# Mutations in a minibinder against a 2'-5' RNA ligase family protein

Target, a 2'-5' RNA ligase family protein from Cytophagia: MNPSHTSFSEKSKELLFVLTPPTPLQETVNHFKKDAENLVGYPYKSRYAKAHITLGYCITDQPLKLIWSIADKMQIHAPFHVHIKDCRPLLHGENRSICLDVANKSTVTDITDNLSELTETTDTPHLTIARNLPYEDFAKAWPYFQNIHYSNNFICDRITVLERAGNRWIPYEQIPLAG

Starting minibinder, 66 residues: MVKLTPKAQALIDRYLRNEITEDDDSPEVKALYALFEKYGEYEHEDVEFEDDQFDEFYAALNEALA

Predicted starting complex, target first:
């Protein structure tokens, strides 16, 4: 969805629910984005998009009520490990994304299942390096990423709720995981 | 192709690392966000740029931080 020109009421908010990678992983992704730009030969569309793992999306005129409802559901979830392992492609018709893969997907999808009645959710958790590249650009970069052996693990103890501000997502609330 | 100056690159790197607080009123951060609005587009999960906007975005950011 591209809401940059979508009209909605001032009290409606566009919300994105994400897992925020710790700083070292953000730096790794930023380095990989530079590698991808060098391999493609020019900056690609998502070159300056921040790293995150998307859980869900919604538009609501009652953002605090929604967030309280989600937080109540999250009381049964303890902080958990997110295991990042290697790169994988994601298909978008003829285009391809290059992503770091989440090895323990069921752990993340257990969280997103609690969001599914309140937000649009995804079923393939991933951490994007380069989104939706034309295939010819993907083909230039993918052999490098395909051969990277990367492993990381971090403890996620909260969901970050971002709100839409123009062309950016900015922090709105944090939903701690109980435990 | 226009290249970012070291100062412009450092500011972009701060943005990408989530190191810019939302109460940052500095002229540099205000300029960055205004240029994201002018040259970027919303797409999916954060700001994106059409291929033909990067040179103008880089030049404008370099100038704003000069």
């Amino acid at each position: 969805m591209n809401p940059s020109h979508t009209s909605f009421s001032e009290k409606s908010k566009e919300l994105l629910f994400v897992l925020t990678p710790p700083t070292p992983l953000q730096e790794t992704v930023n380095h990989f984005k530079k590698d991808a730009e060098n391999l493609v030969g020019y900056p690609y569309k998502s070159r300056y998009a921040k790293a995150h793992i998307t859980l869900g999306y919604c538009i609501t005129d009652q953002p605090l009520k929604l967030i309280w409802s989600i937080a109540d559901k999250m009381q049964i979830h303890a902080p958990f490990h997110v295991h990042i392992k290697d790169c994988r492609p994601l298909l978008h018709g003829e285009n391809r994304s290059i992503c770091l893969d989440v090895a323990n997907k069921s752990t993340v999808t257990d969280i997103t299942d609690n969001l599914s009645e309140l937000t649009e959710t995804t079923d393939t958790p991933h951490l994007t390096i380069a989104r939706n590249l034309p295939y010819e650009d993907f083909a230039k970069a993918w052999p490098y990423f395909q051969n990277i052996h990367y492993s990381n693990n971090f403890i996620c103890d909260r969901i970050t709720v971002l709100e839409r501000a123009g062309n950016r997502w900015i922090p709105y609330e944090q939903i701690p995981l109980a435990g | 192709m226009v290249k970012l100056t070291p100062k412009a690159q450092a500011l972009i790197d701060r943005y990408l690392r989530n190191e810019i607080t939302e109460d940052d009123d500095s002229p540099e951060v205000k300029a960055l966000y205004a240029l994201f609005e002018k040259y970027g587009e919303y797409e999916h999960e954060d700001v994106e740029f059409e291929d033909d906007q990067f040179d103008e975005f880089y030049a404008a950011l370099n100038e704003a931080l000069a």

The site centres on a target loop running from P43 to H52, which mixes aromatic side chains (Y44, Y48) with basic ones (K45, R47, K50). Around it lie the target's R131, a helix bearing N30 and K33, and the stretch from R164 to I170. None of these binders has been made or tested, so all structures and binding effects are predictions.

Each mutant is compared with the baseline, the best design so far, which at first is the starting sequence.

## H44→I

Binder H44, in the loop between the two strands, only grazes target W169. The mutant is predicted to bind far worse and is dropped. It cannot be placed reliably on the target. So slight a contact does not explain the loss, though a β-branched residue may distort the loop.

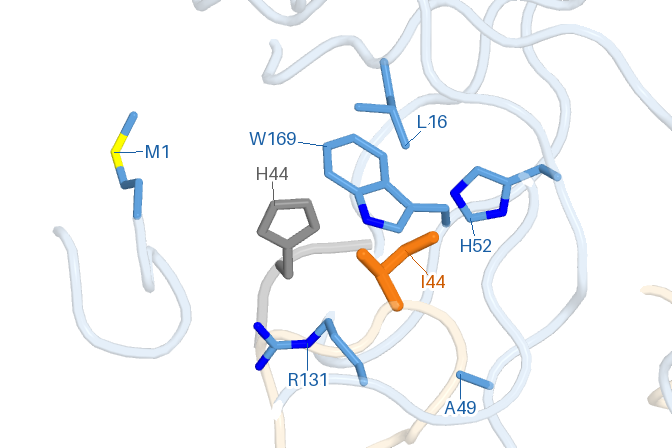
H44→I laid onto the baseline pose near target H52, R131 and W169, with the old side chain gray, the new one orange and target residues blue. Each close-up shows one of several predicted models, with close polar atoms joined by dashes; only those that persist from model to model count as bonds in the text.

## F49→W

On the binder's second strand, F49 rests against target Y48 and shares a backbone hydrogen bond with target K45. With tryptophan here, predicted binding is far worse, and the baseline stays. No dependable pose emerges. The larger ring may not fit beside the target loop.

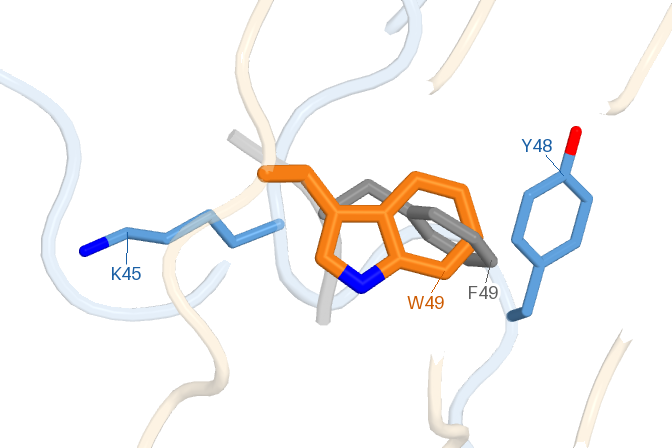
F49→W with target K45 and Y48.

## Y15→V, L16→F and Y42→W

In the binder's first helix, Y15 touches target K50 and R168, while L16 touches target N30 and Y48. Binder Y42, on the first strand, meets target R164 and hydrogen-bonds through its backbone to N167.

This combination is predicted to bind far worse and is discarded. Its placement is uncertain, and any of these changes in size and shape could be responsible.

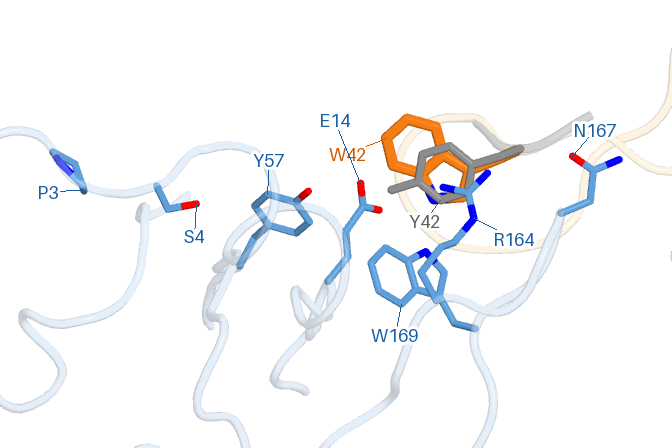
Y42→W with nearby target residues including E14, R164, N167 and W169.

## I12→A, Y33→F and F54→V

Each binder helix takes a mutation. I12 lies against target Y48, Y33 against target R168, and F54 against target P43, Y44 and Y48.

The mutant is predicted to bind much worse, so none of the mutations is kept. The model finds no convincing pose. Shrinking I12 and F54 plausibly strips hydrophobic cover from target Y48, although the lost hydroxyl of Y33 may also matter.

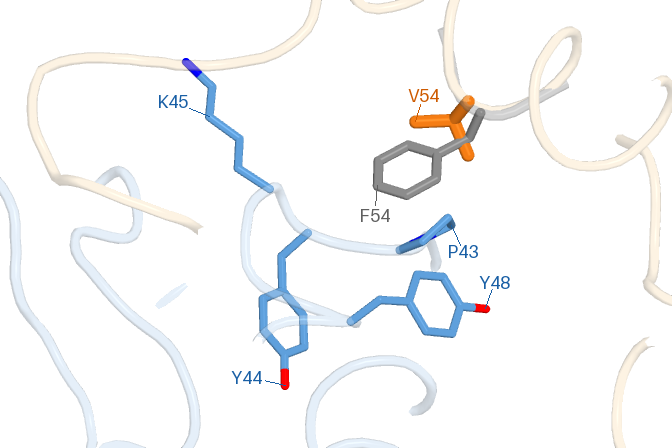
F54→V laid onto the baseline pose, with target P43, Y44, K45 and Y48.

## Y15→F, E22→Q and E41→S

Binder Y15 contacts target K50 and R168, loop residue E22 contacts target P171, and E41 on the first strand brushes target N167.

Together the mutations are predicted to bind worse, and the baseline stands. F15 keeps target K50 but loses R168, Q22 moves to target I170, and S41 remains marginal. Binder E37 gains a salt bridge to target R168, but binder F36 and Y42 lose their backbone hydrogen bonds to target N167, which may outweigh it.

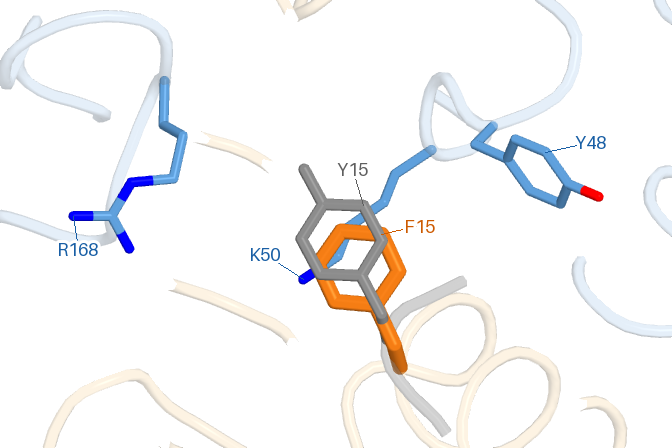
Y15→F with target Y48, K50 and R168.

## L16→E, E43→N and D51→V

Binder L16 sits against target N30 and Y48. E43, on the first strand, forms a salt bridge with target R131, and loop residue D51 skims target Y42, P43 and K45.

This mutant is predicted to bind better and becomes the baseline. The pose shifts. E16 keeps the leucine's partners, adding a salt bridge to target R47 and a backbone hydrogen bond to N30. V51 pairs backbone to backbone with target K45, while N43 hardly reaches target R131 and W169. Binder Y15 gains hydrogen bonds to target Y48 and K50, and binder R17 loses its salt bridge to target E27. An acid beside the basic loop is a plausible benefit, but no single mutation can be credited.

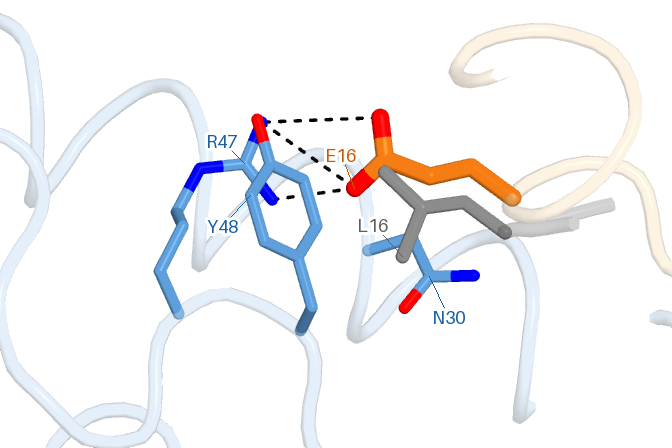
L16→E with target N30, R47 and Y48, the old binder laid onto the new pose.

## V47→A

In the shifted pose, V47 on the binder's second strand contacts target L16, H52 and L162. The alanine version is predicted to bind better and is carried forward. A47 still touches target L16 and makes a backbone hydrogen bond to H52, while binder E48 gains contact with target S46. A smaller side chain may let the strand settle closer.

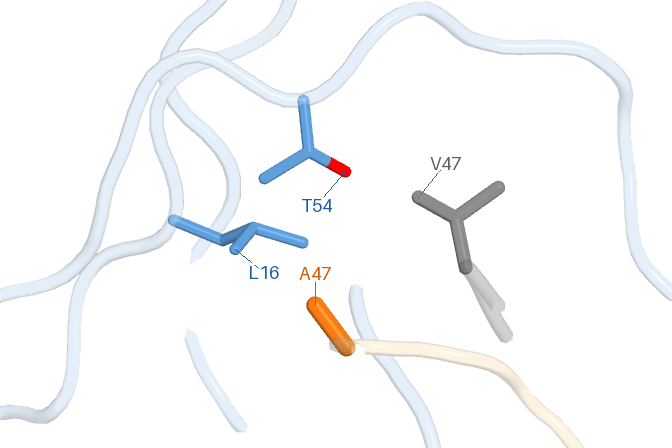
V47→A with target L16 and T54, the old binder laid onto the new pose.

## F36→I

F36, in the binder's second helix, now leans on target Y48. Isoleucine is predicted to make binding worse, so phenylalanine stays. I36 instead touches target R168 and makes a backbone hydrogen bond to N167. Binder Y15 also loses its hold on target Y48, suggesting that the ring at 36 helps organize an aromatic cluster around that tyrosine.

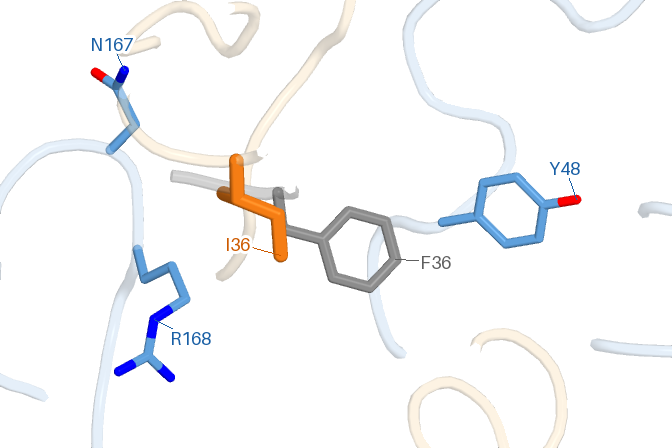
F36→I with target Y48, N167 and R168.

## Y15→H, N18→D and E50→D

Binder Y15 touches and hydrogen-bonds to target Y48 and K50, and loop residue N18 also hydrogen-bonds to that lysine. E50, on the second strand, lies along target K45 and S46 and forms a salt bridge with R131.

The result is predicted to bind far worse and is set aside. H15 keeps the hydrogen bond to the backbone of target Y48 but loses the packing against that residue. D18 forms a salt bridge with target K50, whereas D50 loses the one with target R131. Aspartate may be too short at 50, though its effect cannot be separated from the others.

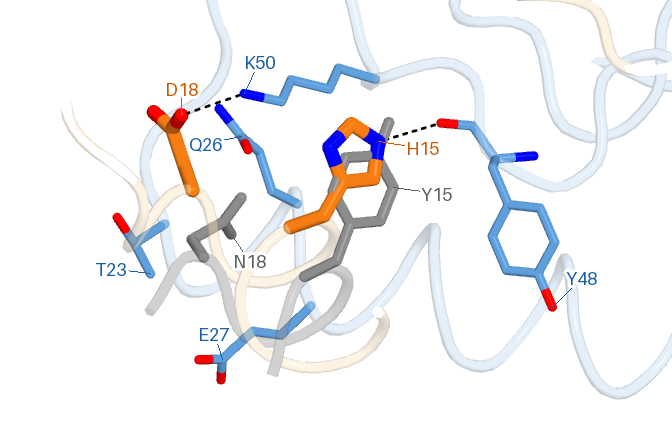
Y15→H and N18→D with target T23, Q26, E27, Y48 and K50.

## E48→Y

Binder E48, on the second strand, contacts target S46, A49 and R131. With tyrosine, the design is predicted to bind worse, and the baseline is unchanged. The new ring lies against target K50 and L162 instead, and its binder neighbours A47 and F49 lose target L16 and A49 respectively. The bulkier, uncharged residue probably unseats this part of the strand.

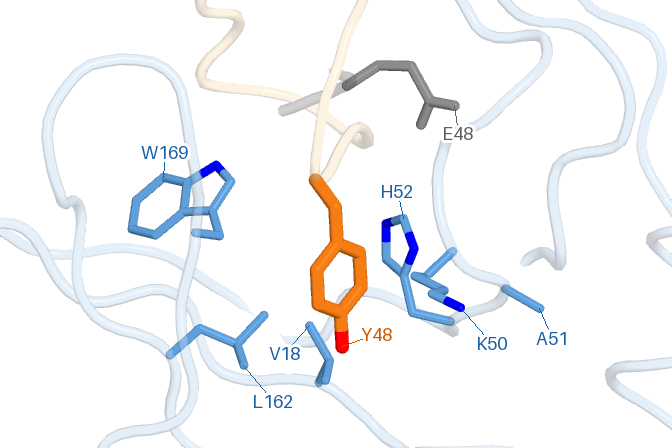
E48→Y near target K50, H52, L162 and W169, the old binder laid onto the new pose.

## V51→I

Binder V51, in the loop after the second strand, shares a backbone hydrogen bond with target K45. The mutant is predicted to bind better and takes over as the baseline. I51 makes the same bond. Elsewhere, binder Y42 replaces Y33 against target R168, and binder E37 loses contacts with target N167. These changes do not clearly explain the gain.

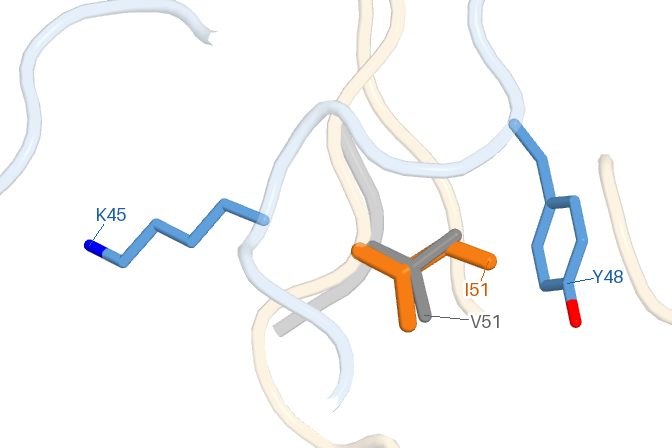
V51→I with target K45 and Y48.

## F49→W on the current baseline

Binder F49 now rests against target A49. Tryptophan in this setting is predicted to bind worse and is not kept. W49 reaches target Y48 and R168, but binder Y42 loses its contact with that arginine, and binder D46 loses a backbone hydrogen bond to target T54. The extra bulk may displace the neighbouring loop.

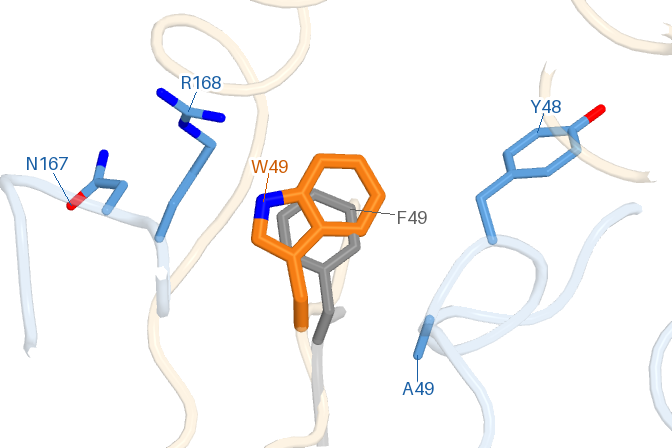
F49→W with target Y48, A49, N167 and R168.

## V2→T

V2, near the binder's N-terminus, has no lasting contact with the target. The mutant is predicted to bind about as well as the baseline, which is retained. T2 makes no lasting contact either, and the contacts gained and lost elsewhere appear to balance.

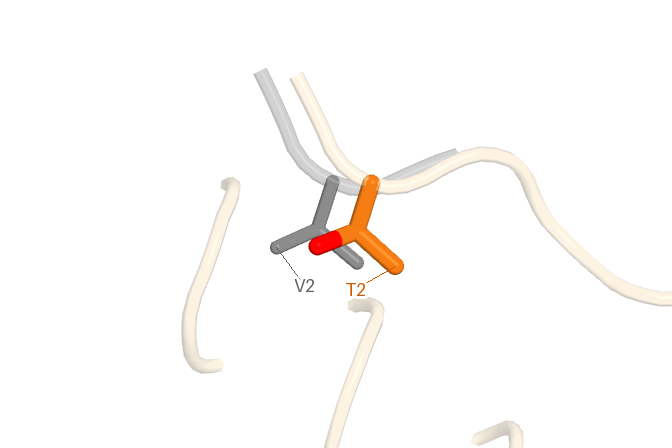
V2→T, with no target residue close enough to draw.

## T21→D

Binder T21, in the loop after the first helix, does not consistently touch the target. Predicted binding is essentially unchanged, and threonine stays. D21 finds no partner, so its charge is probably too far from the target's basic residues to help.

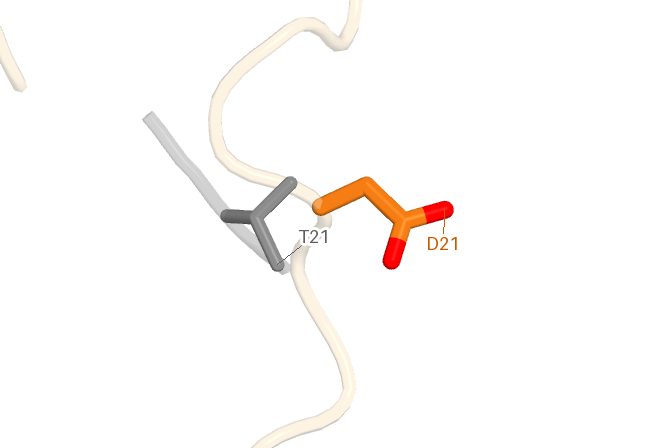
T21→D, with no target residue within drawing range.

## F49→Q

This mutation replaces the binder ring that contacts target A49 with a polar side chain. The design is predicted to bind worse, so F49 remains. Q49 hydrogen-bonds to target R168, but as with tryptophan, binder Y42 loses that arginine and binder D46 loses its bond to target T54. The position seems to need both the size and the nonpolar character of phenylalanine.

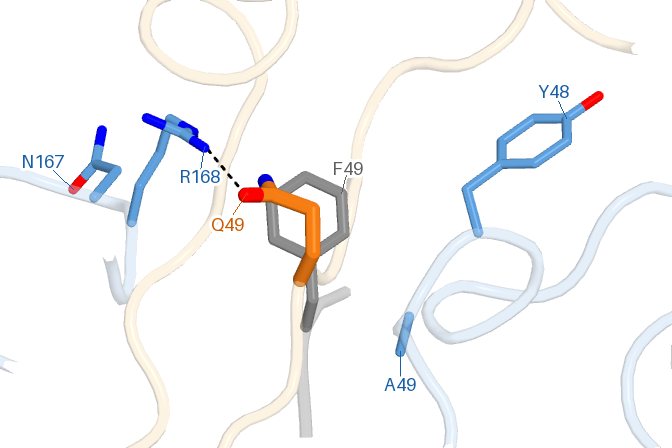
F49→Q with target Y48, A49, N167 and R168.

## L16→E, E43→N, V47→A and D51→I together

The best design overall carries these four mutations: MVKLTPKAQALIDRYERNEITEDDDSPEVKALYALFEKYGEYNHEDAEFEIDQFDEFYAALNEALA

It is predicted to bind far better than the starting design, and its interface is modelled with confidence.

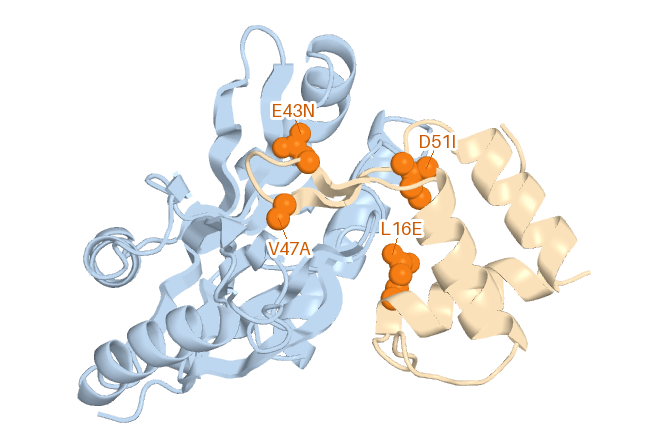
The whole final complex, with the target pale blue, the binder pale orange and the side chains that differ from the start as orange spheres.

## What this target wants from a binder

The predictions favor a hydrophobic, largely aromatic enclosure for target Y48, built from binder I12, Y15, F36, F54, F57 and Y58. Every mutant that shrinks one of these fares worse, although only position 36 is changed alone.

They also favor acids within reach of the target's basic residues. In the final model, binder E16 pairs with target R47, binder E22 and E37 with target R168, and binder E45, D46 and E50 with target R131. Binder E48 and D52 pair with target K33 and K45 respectively. Placement seems to matter more than net charge, since the best design gives up acids at 43 and 51, and an extra one at 21 brings nothing.

Along the binder's second strand and the following loop, the preferred pattern is a small alanine at 47, glutamate at 48, phenylalanine at 49 and isoleucine at 51, whose backbone pairs with target K45. The predictions argue against tyrosine at 48, a larger or polar residue at 49, and isoleucine at 36 or 44. Position 44 also shows that a residue with little target contact is not always free to change.